Engineer: A phenylalanine sits at the very tip of the target chain, beside a largely helical site. The target is a tRNA (cytidine(34)-2'-O)-methyltransferase from Alphaproteobacteria, possibly just one domain of it.

Its sequence is: MNLAIFEPDIPQNTGAMIRICTCFNINLDIIHPASFAMTEKSMARVAMDYKEHINLNEFDNWEHYIKSRKGRKILLSTMGRTNHYDIKFKDSDNLIVGRESAGVPQYVHEQSDHVIRIPMNEKSRSLNVAVSSAIVISEAHRQLKLF

The starting design, a 71-residue minibinder, is: GDDDAADRARRILERIKRLIDRIKNPRQRRFMDALFDIAIDIMAASDDIEDPVDDLEVFFQALQQYIERDA

Computed backbone of the complex, before any changes:
Amino acid sequence: MNLAIFEPDIPQNTGAMIRICTCFNINLDIIHPASFAMTEKSMARVAMDYKEHINLNEFDNWEHYIKSRKGRKILLSTMGRTNHYDIKFKDSDNLIVGRESAGVPQYVHEQSDHVIRIPMNEKSRSLNVAVSSAIVISEAHRQLKLF
Amino acid sequence: GDDDAADRARRILERIKRLIDRIKNPRQRRFMDALFDIAIDIMAASDDIEDPVDDLEVFFQALQQYIERDA
């Protein structure tokens, strides 16, 4: 299972997702352009140490990513109509998360095989993207018995 | 933040820990403990403690569903 971050814009959230991928032994894909340099100054030193222990790959843009990665593309979005626990995950799946501030463009939605959500109260604001990733990854690991 | 926000955060943290303790499989429990530690670190980096409380409530609800499916 892979986690992909579309055009990351908040270094702290990217750092947190690096930690999640390390803890769950998940490959991490960065879909550029990021709005920051992936350096120690932009991310916590702990996140950079974790980066050395995971398979991290970088892609020039969405087109480069979609042509390169096989397996289903599963977009995590507040606009999703399928709850994250209602999809049957596969080891080959690619979980895609969007920008903290702006999500993903329409063409990413259209080229995703599934769009899932985490059910929340009607008045809840958008969930932090790293926390959202953690919730979905934990469900996938539960289904696939990868603990 | 406010003392009331800190009290709410402490209560939800205790509730989450109690749910994690209900996980029978020790490896699965350790994974959820590690995930919870990451969520705490995200909150500690937040400028607004009320935002972390809202995220914790969603995490708690998701953990409830997780446990229900595993039962």

How do the two meet?

Analyst: The binder's second helix lies against that phenylalanine, F147, and target residues including R19, I20 and F24. Its third helix runs past the target's L127, I135 and R142. All structures and binding effects here come from computation, not from experiment.

Engineer: The first candidate changes L to M at position 63, in the binder's third helix, where leucine has no lasting target contact. What happens?

Analyst: Predicted binding is stronger, and the mutation is kept. Methionine only grazes the target's S138. Its flexible chain may settle more easily there, but so light a touch explains little.

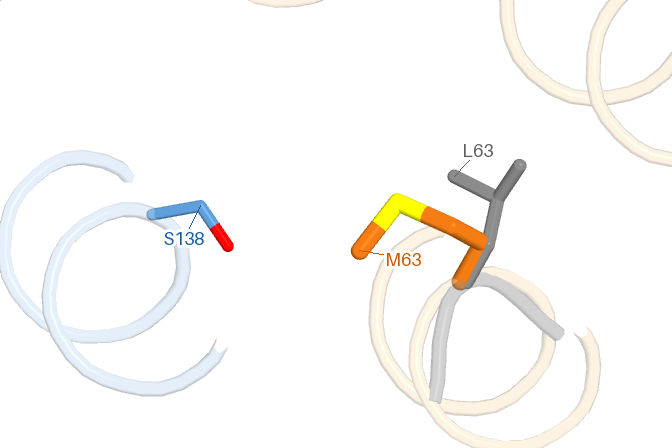
L to M at position 63 near S138, with the old side chain gray, the new one orange and target residues blue. Only one of the repeated predictions is pictured each time, with dashes for its possible hydrogen bonds; the text follows the consensus of the predictions, so the two can differ.

Engineer: Next door, A62 rests on the target's I135. How about A to V at position 62?

Analyst: Predicted affinity falls sharply against the best design so far, so alanine stays. Valine still meets I135, but contacts shift elsewhere: the binder's Q65 leaves Y85, and its R69 loses a hydrogen bond to the backbone of R142. The extra bulk probably nudges the helix out of place.

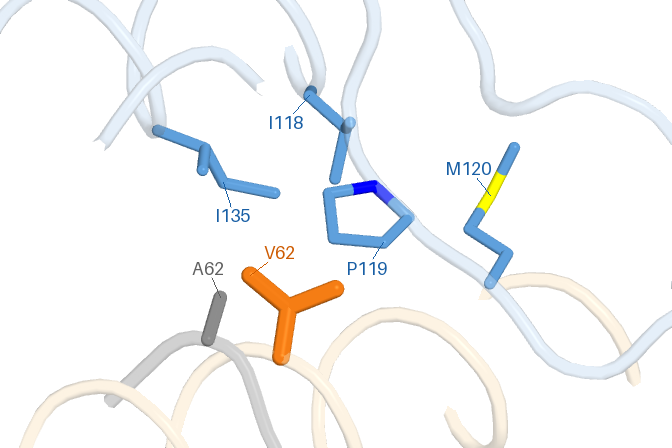
A to V at position 62, with the target's I118, M120 and I135.

Engineer: In the second helix, R27 leans on the target's F147. What does R to M at position 27 do?

Analyst: That candidate is far inferior by the score and is dropped. Its placement on the target is too uncertain to read contacts from. Arginine can lay its charged end against an aromatic ring, which methionine cannot reproduce, but that explanation is a guess.

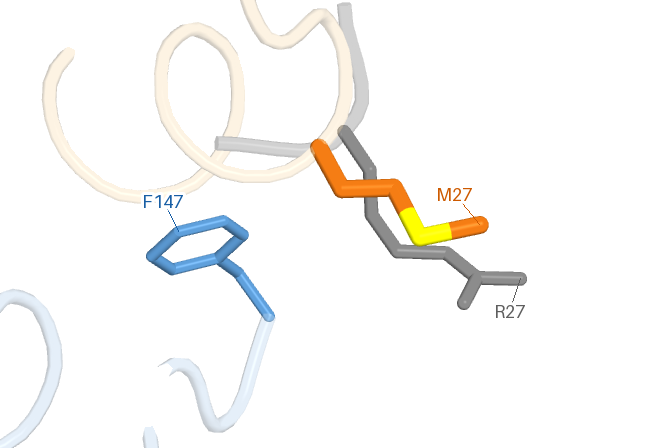
R to M at position 27 beside the target's F147, with the variant laid onto the earlier design's pose.

Engineer: Further along that helix, I42 touches the target's A16, A130 and V131. And I to V at position 42?

Analyst: This is computed to be favorable and joins the methionine in the best design so far. Valine keeps A130 and V131 and trades A16 for N128. Being one carbon smaller, it may let this end of the helix sit more comfortably.

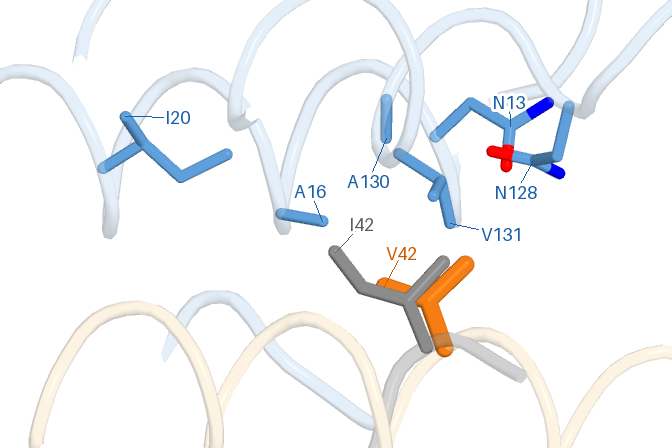
I to V at position 42, with the target's A16, N128, A130 and V131.

Engineer: The binder's Y66, in the third helix, lies against the target's S138 and R142. What about Y to F at position 66?

Analyst: It is predicted to weaken binding greatly, so tyrosine remains. Phenylalanine holds both contacts and adds F147, while the binder's N25 loses F147 and its V42 loses V131. The missing hydroxyl may suit these polar neighbors, though no specific hydrogen bond is evident.

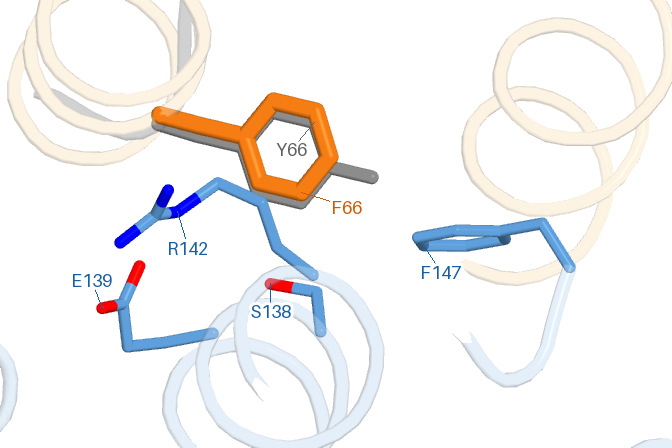
Y to F at position 66, with the target's S138, E139, R142 and F147.

Engineer: On the same helix, V58 sits against the target's M120 and L127. How does V to N at position 58 fare?

Analyst: Predicted binding is much weaker, and valine is retained. Asparagine reaches the same residues and adds hydrogen bonds to the target's S124 and the backbone of R125. Those probably fail to repay the cost of pulling a polar amide out of water and onto a greasy patch.

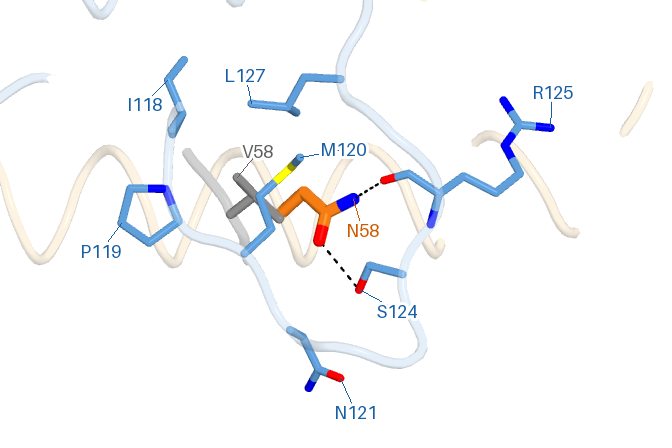
V to N at position 58, with the target's M120, S124, R125 and L127.

Engineer: Back in the second helix, I38 contacts the target's R19 and I20. What comes of I to V at position 38?

Analyst: Predicted affinity drops steeply, so the mutation is discarded. Valine has the same partners, and the contacts alone don't explain the loss. It may fill the space less fully, a reminder that the trim favored at position 42 need not suit another spot.

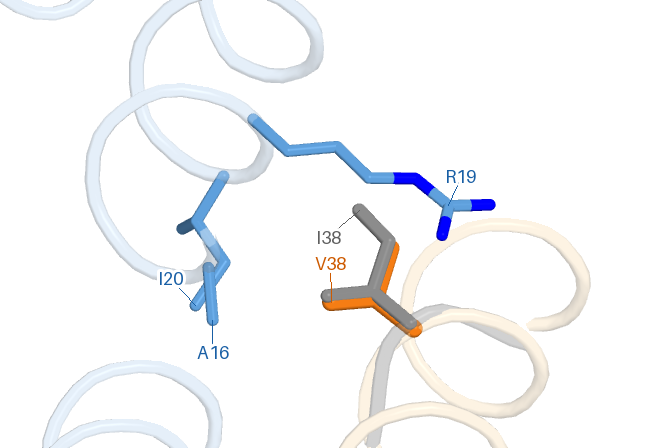
I to V at position 38, with the target's A16, R19 and I20.

Engineer: One turn away, the binder's L35 nestles against the target's F24 and A134. Suppose we take L to Y at position 35?

Analyst: That is computed to be strongly unfavorable, and leucine stays. No reliable binding arrangement emerges. A rigid ring with a polar tip may be too much for this hydrophobic hollow.

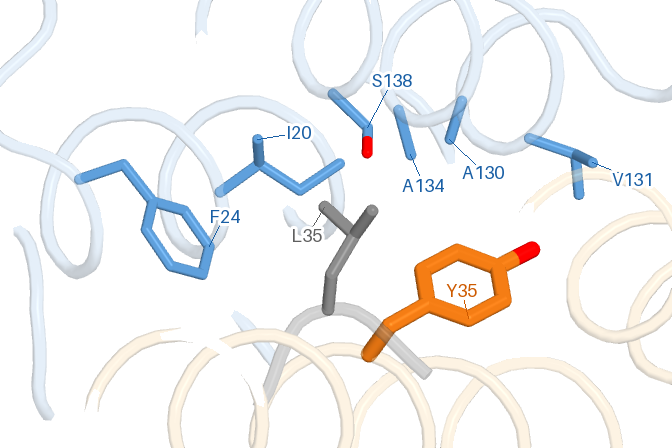
L to Y at position 35, with the target's I20, F24, A134 and S138.

Engineer: At the end of the third helix, D70 lies against the target's R142. What about D to Q at position 70?

Analyst: The candidate is much inferior by the score and is set aside. Glutamine only brushes R142. Removing a negative charge next to that arginine, with the binder's own R69 close by, plausibly costs more than the new contacts elsewhere return.

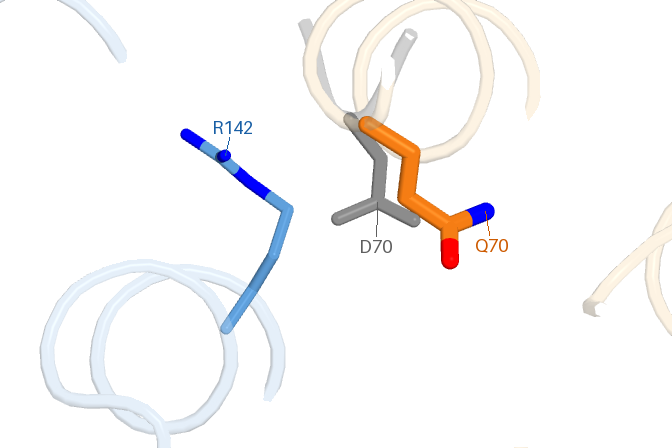
D to Q at position 70, with the target's R142.

Engineer: A39, in the second helix, just skims the target's V131. What follows from A to V at position 39?

Analyst: The mutation is predicted to strengthen binding and is carried forward. Valine itself touches V131 and A134 only lightly. Nearby, though, the binder's M43 meets V131 as its V42 lets go, its S46 hydrogen-bonds to N13, and its D48 reaches I10. The benefit may come from reseating the helix end and the following loop.

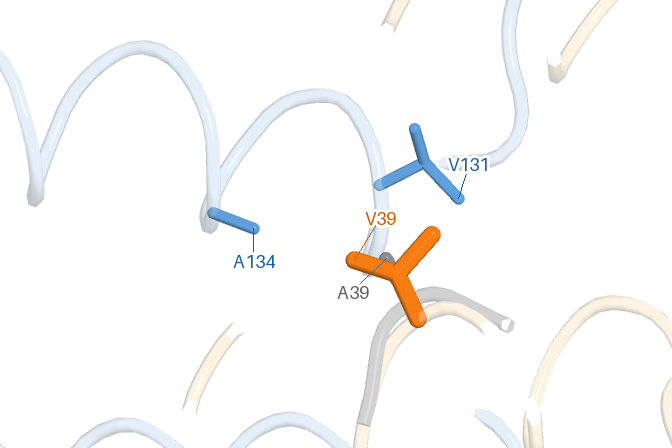
A to V at position 39, with the target's V131 and A134.

Engineer: In this updated design, the binder's Y66 still touches S138 and R142. What does Y to F at position 66 do here?

Analyst: Again predicted affinity falls a long way, and tyrosine is kept. The ring retains both partners, but the binder's D70 loses its salt bridge to R142 and its M43 leaves V131. The same result in two backgrounds suggests that the hydroxyl matters.

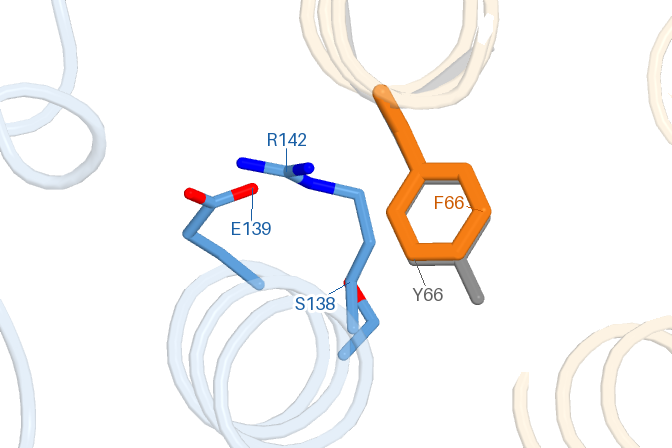
Y to F at position 66, with the target's S138, E139 and R142.

Engineer: D54, early in the third helix, hardly reaches the target's R125. And D to E at position 54?

Analyst: Predicted binding is about the same, so aspartate stays. The longer glutamate forms a salt bridge with R125, while the binder's F59 loses V131. These may offset each other, or water may compete too well for the charges.

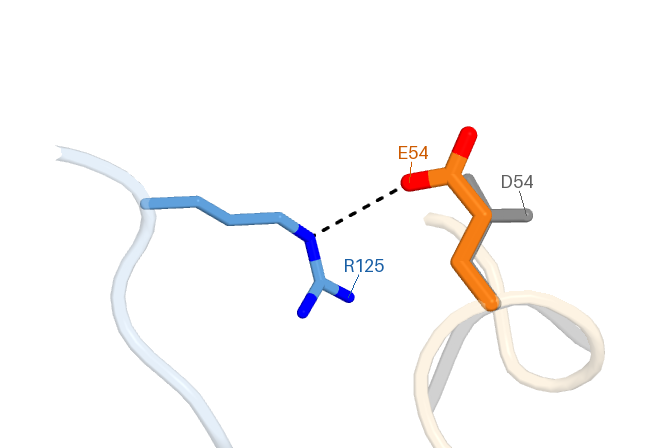
D to E at position 54, with the target's R125.

Engineer: The binder's Q65, later in that helix, rests on the target's Y85. How about Q to R at position 65?

Analyst: By the score it is essentially level with the best design so far, and it is not adopted. Arginine rests on Y85 too. Either long side chain can apparently cover the ring, with little to gain from a charge.

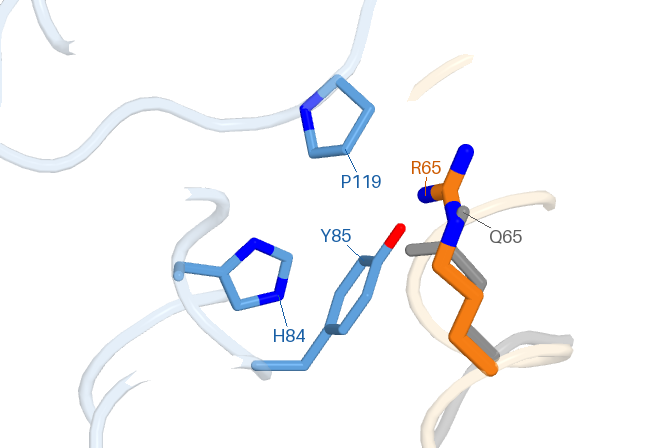
Q to R at position 65, with the target's H84, Y85 and P119.

Engineer: D51, in the loop between those helices, has no consistent target contact at this stage. What happens with D to I at position 51?

Analyst: It is computed to be highly unfavorable and is left out. Isoleucine reaches the target's N128 and V131, but the binder's M43, S46 and D48 lose their holds on V131, N13 and I10. The hydrophobic side chain seems to pull the loop into a different arrangement, undoing the contacts that came with V39.

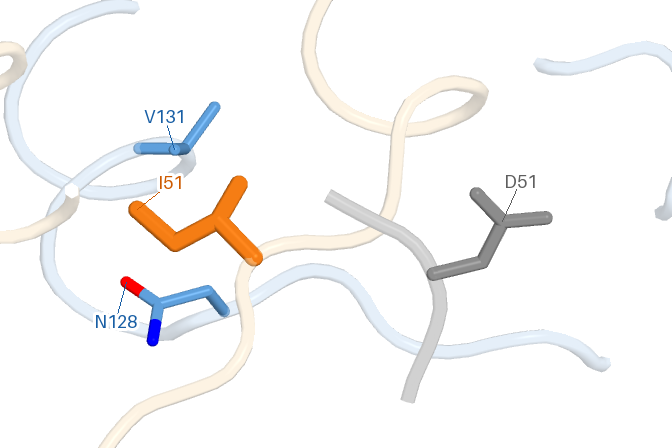
D to I at position 51, with the target's N128 and V131 and the old binder laid onto the new pose.

Engineer: Returning to the binder's Y66, against S138 and R142, what about Y to L at position 66?

Analyst: Predicted binding is far weaker, so tyrosine stays. Leucine keeps both neighbors, but the binder's N25 and R27 come off F147, and its F31 off H141. Like phenylalanine, leucine lacks the hydroxyl, so this spot probably needs more than hydrophobic bulk.

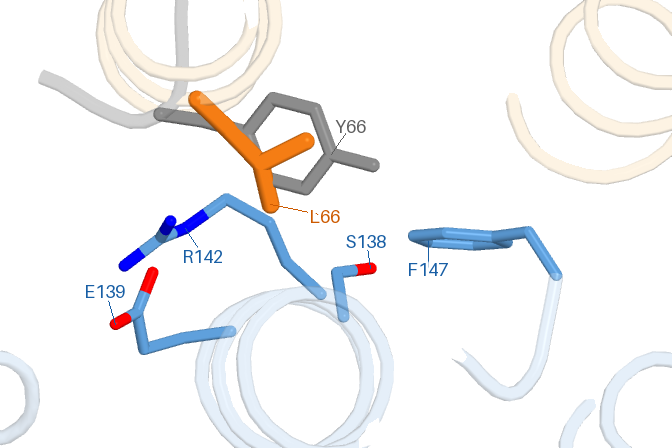
Y to L at position 66, with the target's S138, E139, R142 and F147.

Engineer: The binder's R69, in the third helix, touches Y85 and hydrogen-bonds to the backbone of R142, despite their like charges. And R to K at position 69?

Analyst: Predicted affinity is little changed, and arginine remains. Lysine preserves both interactions and lies against R142, though the binder's D70 loses its salt bridge. Either long, basic side chain seems able to serve.

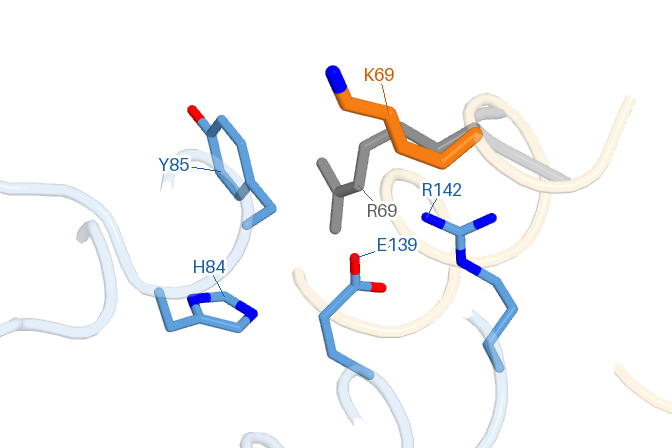
R to K at position 69, with the target's H84, Y85, E139 and R142.

Engineer: Which design is best overall?

Analyst: The one combining L to M at position 63, I to V at position 42 and A to V at position 39. It is far superior to the start by the score, and its interface is modelled with confidence.

Its sequence is: GDDDAADRARRILERIKRLIDRIKNPRQRRFMDALFDIVIDVMAASDDIEDPVDDLEVFFQAMQQYIERDA

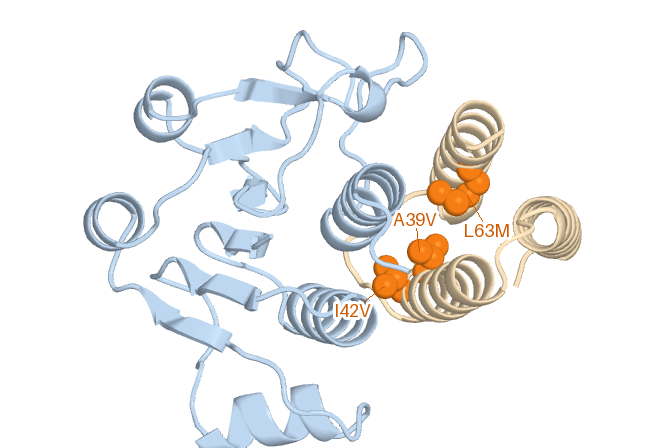
The whole final complex, with the target pale blue, the binder pale orange and side chains that differ from the start as orange spheres.

Engineer: So what does this target want from a binder?

Analyst: The predictions favor closely fitted hydrophobic side chains in the middle: the binder's L35 against I20, F24 and A134, I38 against R19 and I20, V58 against M120 and L127, and a small A62 against I135. They also prefer valine at binder positions 39 and 42 and methionine at 63, perhaps for indirect reasons.

Around that core, they favor the binder's R27 beside F147, and its Y66 and acidic D70 beside R142. The modelled interface also uses the binder's F31 and F59 for packing, D41 and D55 for salt bridges, and S46 and D48 for hydrogen bonds, though none is varied here. Positions 54, 65 and 69 tolerate the similar polar side chains tried.

The changes to avoid are extra bulk at 35 or 62, a shorter side chain at 38, a polar one at 58, a hydrophobic one at 27 or 51, and loss of the hydroxyl at 66 or the charge at 70. On this surface, a new hydrogen bond or salt bridge is not enough on its own to raise predicted affinity.